# Mutations at the interface of an antibody Fv and an Actinomycetes transposase

A phenylalanine flanked by two acidic residues lay at the end of a helix in the target, a transposase from Actinomycetes (possibly a single domain of it). With a second helix and the adjoining loops, it formed the site for an antibody Fv. All structures and outcomes here were computed, and no binding was measured.

Target sequence: MESMGKTKHRRPRRSFTPEFKAEIVGLCRRGDRSIGQVAKDFELTGTVVRDWVKQARVTRASATG

Starting Fv: VH: QVQLQESGPGLVKPSETLSLTCTVSGGSISGNHWTWIRQPPGKGLEWIGYISSSGITRYNPSLKSRVTISVDTSKSQFSLKLSSVTAADTAVYYCATTNDDLQGYLGILDVWGHGTTVTVSS VL: DIQMTQSPSSVSASVGDRVTITCRASQGILSFLAWYQQKPGKAPKLLIYAASSLQSGVPSRFSGSGSGTDFTLTISSLQPEDFATYYCQQLVLAPYTFGQGTKVEIK

Co-folded model of the target and the binder:
């Protein structure tokens, strides 16, 4: 029997749907957890979550034209 | 695919510690929450807690002072210890986890063990 | 803690009926909601995740809808194998609480 981490020392690359990213951004806007806490709870980095939040603002601004 | 199996004593005396092990086999899992759930006879499901792949634990506050969840990667196992048990802790105990193709979501339990009955009785 | 309240507690239905089960969260959970089916003596089985995404291998007669606080599981045409207890679970904030369950029984 192979151990859980024997053949893979790093997690496989996760892919995220736009829907999932939007849900994480929405969670950050609730304000009941910091971006760092949200990242930790979903096994993301603070950098990734901050980038998603930033991108959502840029996309929203571009759509107003 | 990932398979989970619970093991441990089926009978525990009041005030003692309930100790269960979940053995993980098949496939590889990423970004998982290694979770324990219980179900008292004739009642609903209760989330106990998890340990993450990075070692973060989260416990149900109703149990948190009595619960320890740990992982032993060399044995492909994670475990539950619940101290100072009473009759209220009689339940079927399940271990469960997340498959890695759920679009980034974690904590969704699509792989479950078969469950093991623990009875707390004098 | 986020409380999850299911309605109804039980429903009696015939094969072929449309069955609707609701789940209400005590505070907003966006779409971080899963539905499970459990038959007597068996572990729960995931049906729906992210409020509306159908798990692989689950028949298309099952569907989920809702966001925020109000969620629905629908079985469009009840089959004999669907007599079971159904649970919702929120996945936004630990403890990741379940609803109390809805038992679907044969009429």
């Amino acid at each position: 029997m192979e151990s859980m981490g024997k053949t893979k020392h790093r997690r496989p690359r996760r892919s995220f749907t736009p829907e999932f990213k939007a849900e994480i951004v929405g969670l950050c806007r609730r304000g009941d957890r910091s971006i760092g806490q949200v990242a930790k709870d979903f096994e993301l980095t603070g950098t990734v979550v901050r980038d998603w939040v930033k991108q959502a603002r840029v996309t929203r601004a571009s759509a107003t034209g | 695919q990932v398979q989970l199996q619970e093991s441990g004593p089926g009978l525990v005396k009041p005030s003692e510690t309930l100790s269960l092990t979940c053995t993980v086999s098949g496939g590889s899992i990423s970004g998982n929450h290694w979770t324990w759930i219980r179900q008292p006879p004739g009642k609903g499901l209760e989330w106990i807690g998890y340990i993450s792949s990075s070692g973060i634990t989260r416990y149900n506050p109703s149990l948190k002072s009595r619960v320890t969840i740990s992982v032993d990667t060399s044995k492909s196992q994670f475990s539950l210890k619940l101290s100072s048990v009473t009759a209220a802790d009689t339940a079927v105990y399940y271990c469960a986890t997340t498959n890695d193709d759920l679009q980034g979501y974690l904590g969704i339990l699509d792989v479950w063990g078969h469950g093991t009955t623990v009875t707390v009785s004098s | 803690d986020i409380q999850m309240t299911q309605s109804p507690s039980s429903v009696s239905a015939s094969v072929g009926d449309r069955v609707t089960i609701t789940c209400r969260a005590s505070q907003g959970i966006l779409s971080f909601l899963a539905w499970y089916q459990q038959k007597p003596g068996k572990a729960p089985k995931l049906l729906i995740y992210a409020a509306s995404s159908l798990q692989s291998g689950v028949p298309s007669r099952f569907s989920g809808s809702g966001s925020g606080t109000d969620f629905t599981l629908t079985i469009s045409s009840l089959q004999p194998e669907d007599f079971a207890t159904y649970y919702c679970q929120q996945l936004v904030l630990a403890p990741y609480t379940f609803g109390q369950g809805t038992k679907v029984e044969i009429k």

Numbering ran sequentially along each chain, and antibody residues are marked heavy or light. Initially, heavy CDR-H2 faced target Lys40, Asp41 and Glu43, while CDR-H3 reached Arg14, Thr17, Phe20 and the central Phe42. Light CDR-L1 lay along target Glu23 to Leu27, and CDR-L3 met Arg33. Each trial was built on and compared with the reference, the best design up to that point.

## Trial 1: heavy G104P

Heavy G104P was favored by the calculation. In CDR-H3, heavy Gly104 had made a backbone hydrogen bond to target Arg14, whereas proline packed against target Phe16 and Phe20. The pose shifted: heavy Gln103 left target Thr17, and heavy Arg58 exchanged its salt bridge with target Asp41 for packing and a hydrogen bond to that residue's backbone. The likely benefit was a nonpolar side chain against the aromatic rings, where glycine offered none. This design became the reference.

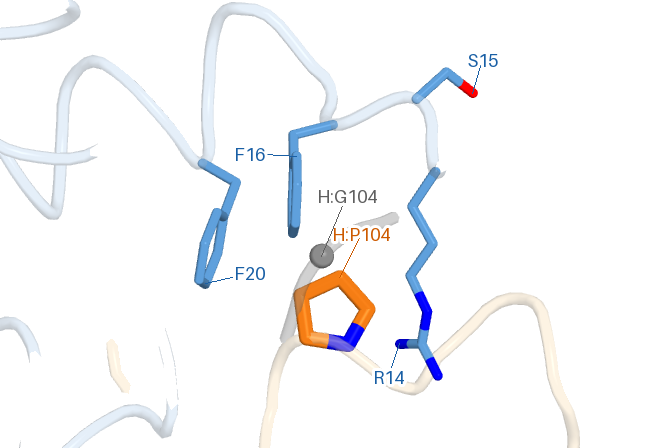
Heavy G104P beside target Arg14, Phe16 and Phe20, with the old side chain gray, the new one orange and the target blue. Throughout, dashed lines are the polar contacts of just the one model drawn; the text follows the consensus of the predictions, so the two can differ.

## Trial 2: light L30I

Predicted affinity decreased with light L30I. In CDR-L1, leucine had covered target Glu23, Gly26, Leu27 and Arg30, but isoleucine kept only Gly26 and Leu27. Light Ser31 also lost its backbone hydrogen bond to target Glu23. Despite new contacts elsewhere, branching nearer the backbone appeared to suit this helix face poorly, and leucine was retained.

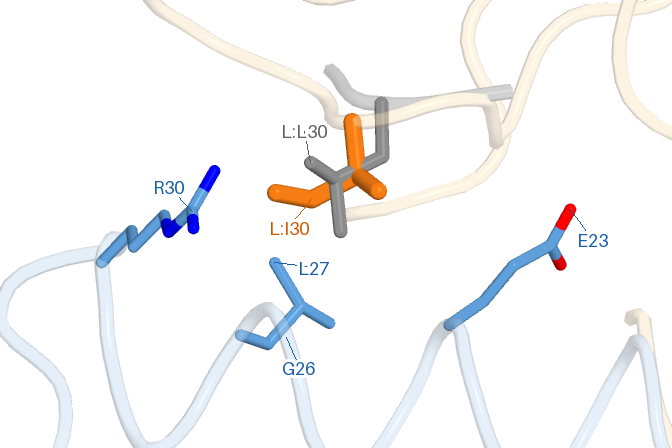
Light L30I with target Glu23, Gly26, Leu27 and Arg30.

## Trial 3: heavy H33Y and light L93I

Together, heavy H33Y and light L93I were predicted to be harmful. In CDR-H1, tyrosine reproduced histidine's hydrogen bond and packing with target Glu43. In CDR-L3, isoleucine packed against target Arg33 and Asp41, which leucine had only grazed. These contacts did not explain the loss, and the pair was discarded.

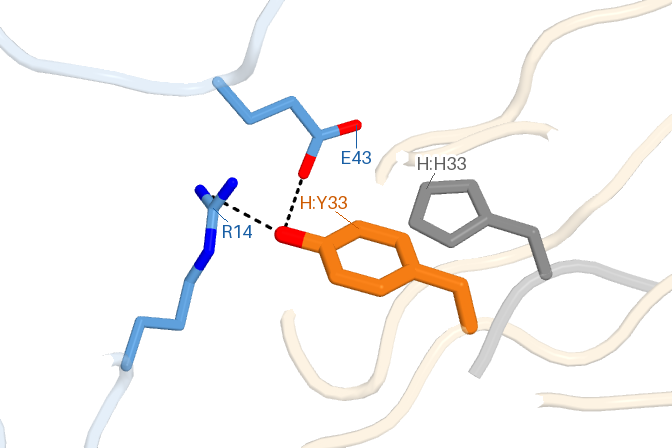
Heavy H33Y with target Arg14 and Glu43.

## Trial 4: heavy G31H and heavy L106F

Heavy G31H with heavy L106F gave a large predicted loss. Neither residue at heavy 31, in CDR-H1, contacted the target steadily. In CDR-H3, phenylalanine met target Phe42 and Glu43 as leucine had, but heavy Arg58 lost its hydrogen bond to the target Asp41 backbone. The ring may have been too bulky, or the loop may have needed glycine's flexibility. Neither mutation was kept.

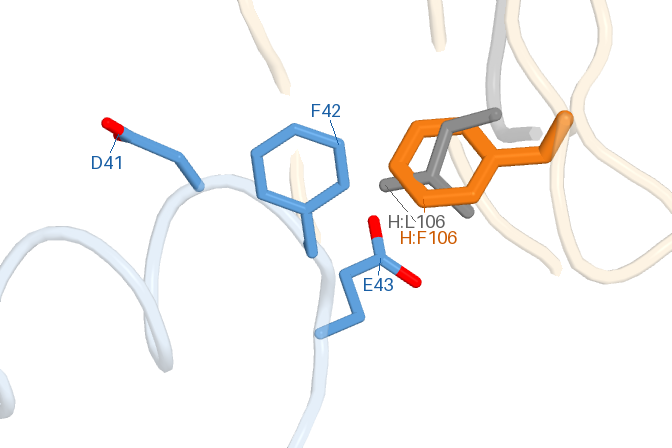
Heavy L106F with target Asp41, Phe42 and Glu43.

## Trial 5: heavy S30G

The calculation disfavored heavy S30G. This position had no persistent target contact before or after, so the interface offered no explanation. Glycine may have loosened the neighboring loop, and serine stayed.

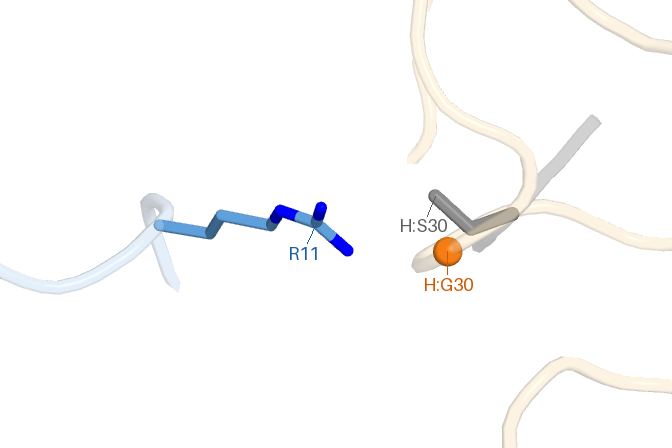
Heavy S30G with target Arg11.

## Trial 6: heavy S52N and light L30R

Predicted affinity increased with heavy S52N and light L30R. In CDR-H2, asparagine hydrogen-bonded to target Glu43, which the shorter serine scarcely reached in the reference. Light Arg30 preserved leucine's packing on target Glu23, Gly26 and Leu27 and added a salt bridge to Glu23, pairing a long aliphatic stem with a complementary charge. Light Gln27 and the light Gly28 backbone gained hydrogen bonds to target Arg33, while light Val92 lost its own. Either mutation could have contributed, and both entered the new reference.

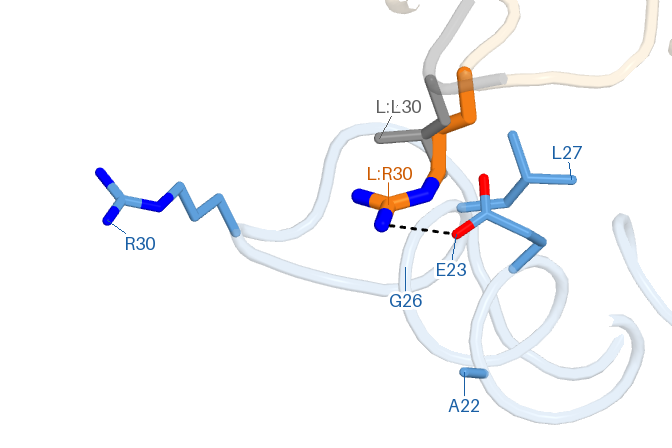
Light L30R with target Glu23, Gly26, Leu27 and Arg30.

## Trial 7: light F32Y

Light F32Y was strongly disfavored by the calculation. In CDR-L1, light Phe32 had nestled among target Phe20, Glu23, Ile24, Leu27 and Phe42, bridging both helices. With tyrosine, the complex could not be modelled reliably. This largely nonpolar hollow probably offered neither room nor a partner for the hydroxyl, and phenylalanine remained.

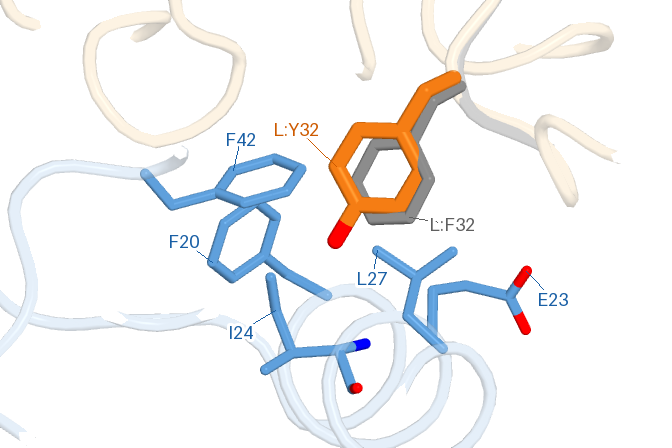
Light F32Y, laid onto the earlier pose, with target Phe20, Glu23, Ile24, Leu27 and Phe42.

## Trial 8: light L93H

Light L93H was predicted to be harmless, though no improvement. Histidine kept leucine's packing against target Asp41 and added a hydrogen bond, while light Tyr96 bonded to that residue's backbone. The new bonds may only have repaid the cost of displacing water. The reference was unchanged.

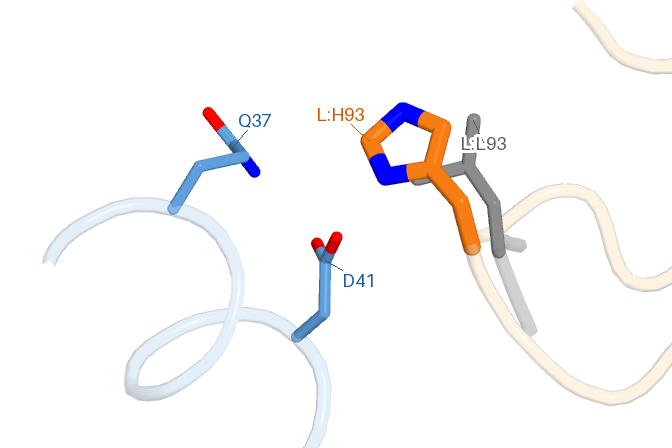
Light L93H with target Gln37 and Asp41.

## Trial 9: heavy Y105W and light F32W

Combining heavy Y105W with light F32W produced a large predicted loss. Heavy Tyr105, in CDR-H3, and light Phe32 had both rested on target Phe20, and with two tryptophans no dependable pose emerged. Crowding at light 32 would agree with the tyrosine result, although the heavy mutation could not be judged separately. Both were dropped.

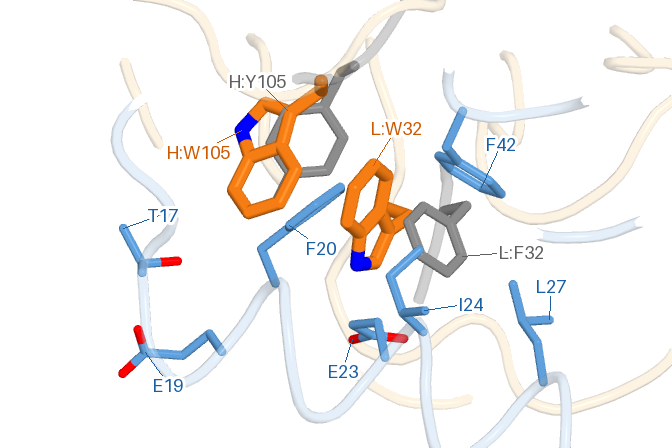
Light F32W and heavy Y105W with target Phe20, Glu23, Ile24, Leu27 and Phe42.

## Trial 10: heavy L106I and light V92I

The pairing of heavy L106I and light V92I was disfavored by the calculation. Heavy Ile106 retained contact with target Phe42 and Glu43. In CDR-L3, light Ile92 packed on target Leu27 and Arg33, which valine had only brushed. However, light Gln27 and Gly28 lost their hydrogen bonds to target Arg33, and light Phe32 left target Ile24. The added packing seemed a poor exchange, and the reference stood.

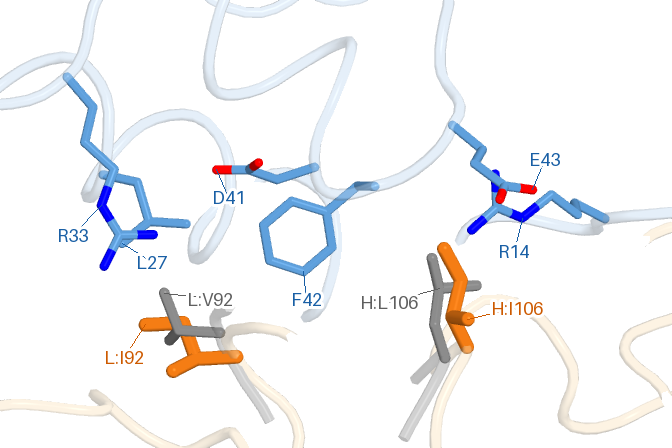
Heavy L106I and light V92I with target Leu27, Arg33, Phe42 and Glu43.

## Trial 11: light R30S and light V92L

Predicted affinity fell with light R30S and light V92L. Short, uncharged serine gave up the salt bridge to target Glu23 and most of arginine's packing. Light Leu92 settled against target Leu27 and Phe42, but the CDR-L1 hydrogen bonds to target Arg33 disappeared, as did that from the light Ser31 backbone to target Glu23. A weakened CDR-L1 plausibly explained the loss, and neither mutation was adopted.

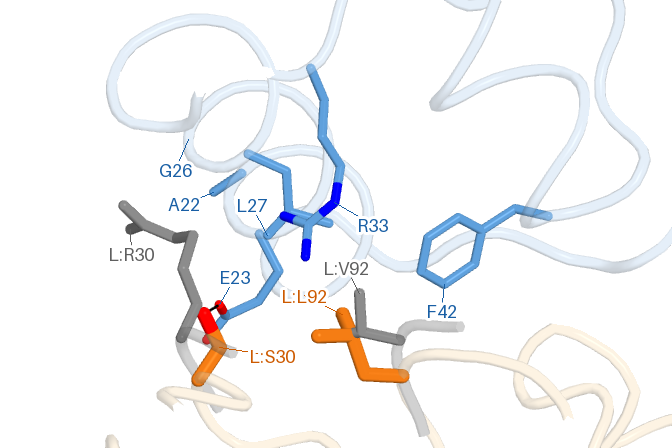
Light R30S and light V92L with target Glu23, Leu27, Arg33 and Phe42.

## Trial 12: heavy Y50F and light Y96F

Heavy Y50F with light Y96F left predicted affinity essentially unchanged. In CDR-H2, heavy 50 lost its hydrogen bond to target Glu43, and in CDR-L3, light 96 lost a marginal contact with target Asp41. Both hydroxyls appeared dispensable, perhaps because heavy His33 and Asn52 also served target Glu43. With no gain, the tyrosines stayed.

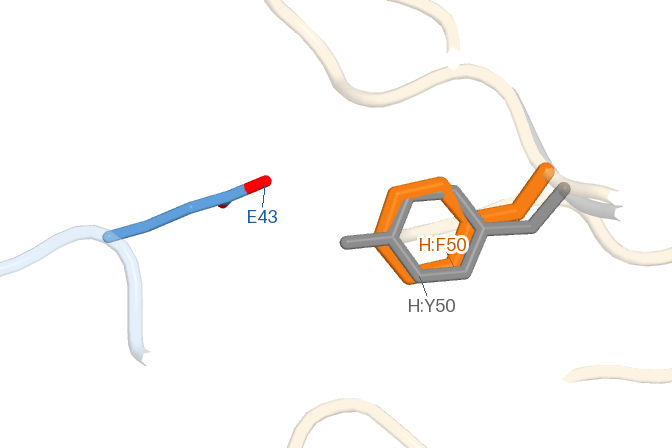
Heavy Y50F with target Glu43.

## Trial 13: heavy P104V

Heavy P104V was neutral in the calculation. Valine packed against target Phe16 and Phe20 just as proline did, suggesting that a compact nonpolar side chain mattered more than proline's backbone constraint. Proline remained in the reference.

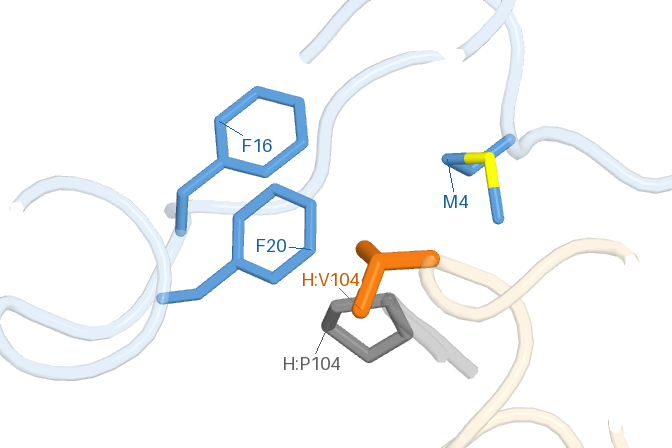
Heavy P104V with target Phe16 and Phe20.

## Trial 14: heavy P104Y and heavy L106Y

Predicted affinity decreased sharply with heavy P104Y and heavy L106Y. Heavy Tyr104 kept target Phe20 but lost Phe16, while heavy Tyr106 left target Phe42 and only skimmed Asp41 and Glu43. The pose moved, and the CDR-L1 hydrogen bonds to target Arg33 broke. One or both rings were probably too large, and the pair was set aside.

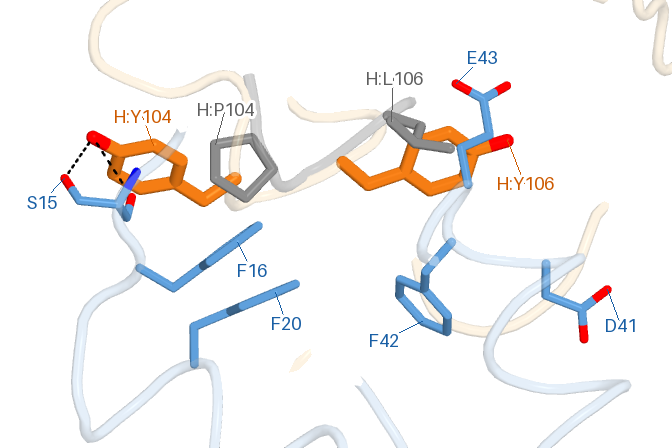
Heavy P104Y and L106Y with target Phe16, Phe20, Asp41, Phe42 and Glu43.

## Trial 15: light L91V and light V92F

Light L91V and light V92F were jointly predicted to be very harmful. Shortening light 91 removed a faint contact with target Phe42, while light Phe92 packed on target Leu27 and Arg33. The pose shifted, and CDR-L1 lost its hydrogen bonds to target Arg33 and its backbone bond to Glu23. The ring may have displaced that loop, though its effect was not isolated. Neither mutation was retained.

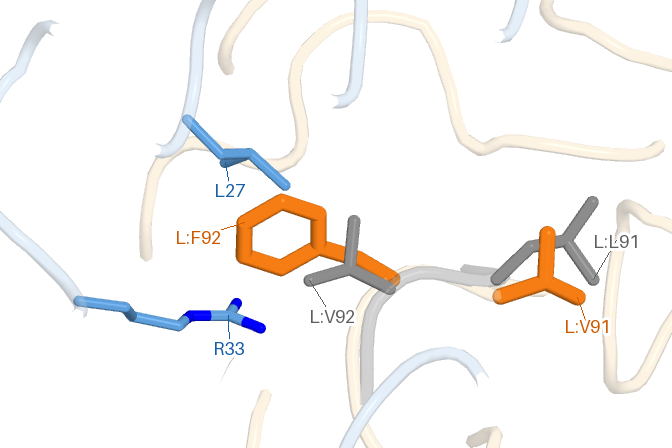
Light V92F and L91V, with the old binder laid onto the new pose, beside target Leu27 and Arg33.

## Trial 16: light R30I

Light R30I caused a large predicted loss and was not adopted. Isoleucine again reached only target Gly26 and Leu27, forfeiting arginine's packing and salt bridge with Glu23. The light Ser31 backbone bond to target Glu23 and the CDR-L1 bonds to target Arg33 also vanished. This single mutation suggested that arginine helped to seat the whole loop.

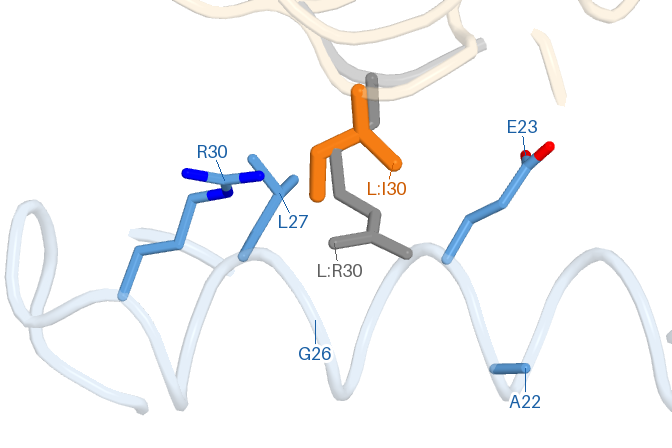
Light R30I with target Glu23, Gly26 and Leu27.

## The final design and the target's preferences

The best design, from trial 6, carried heavy G104P, heavy S52N and light L30R. It was strongly favored over the start, and its interface was predicted with confidence.

Final Fv: VH: QVQLQESGPGLVKPSETLSLTCTVSGGSISGNHWTWIRQPPGKGLEWIGYINSSGITRYNPSLKSRVTISVDTSKSQFSLKLSSVTAADTAVYYCATTNDDLQPYLGILDVWGHGTTVTVSS VL: DIQMTQSPSSVSASVGDRVTITCRASQGIRSFLAWYQQKPGKAPKLLIYAASSLQSGVPSRFSGSGSGTDFTLTISSLQPEDFATYYCQQLVLAPYTFGQGTKVEIK

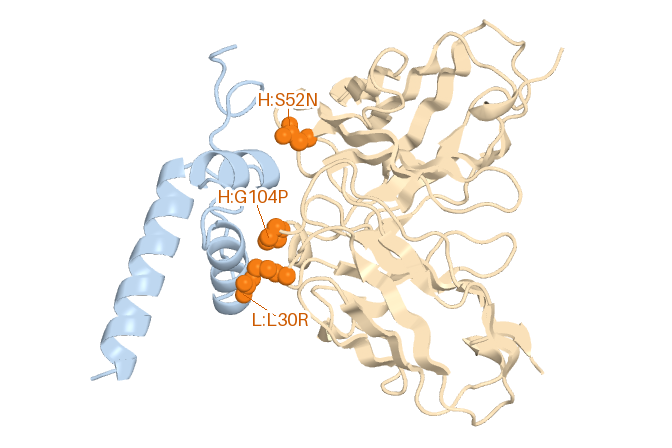
The final complex, with the target pale blue, the binder pale orange and side chains differing from the start as orange spheres.

The predictions favored a closely fitted nonpolar core: phenylalanine at light 32 between the target helices, proline or valine at heavy 104 against target Phe16 and Phe20, and the original heavy Tyr105 and Leu106 on target Phe20 and Phe42. Around it, they favored arginine at light 30 for target Glu23, and hydrogen-bond donors such as heavy His33 and Asn52 for target Glu43. Light 93 accepted leucine or histidine, and the hydroxyls at heavy 50 and light 96 seemed optional.

The predictions argued against larger rings at light 32, isoleucine at light 30 and glycine at heavy 30. Aromatics at heavy 104 or 106 and bulkier residues at light 92 also fared poorly, although only paired mutations tested them. Overall, the calculation favored preserving the CDR-L1 hydrogen bonds to target Glu23 and Arg33 over adding bulk nearby.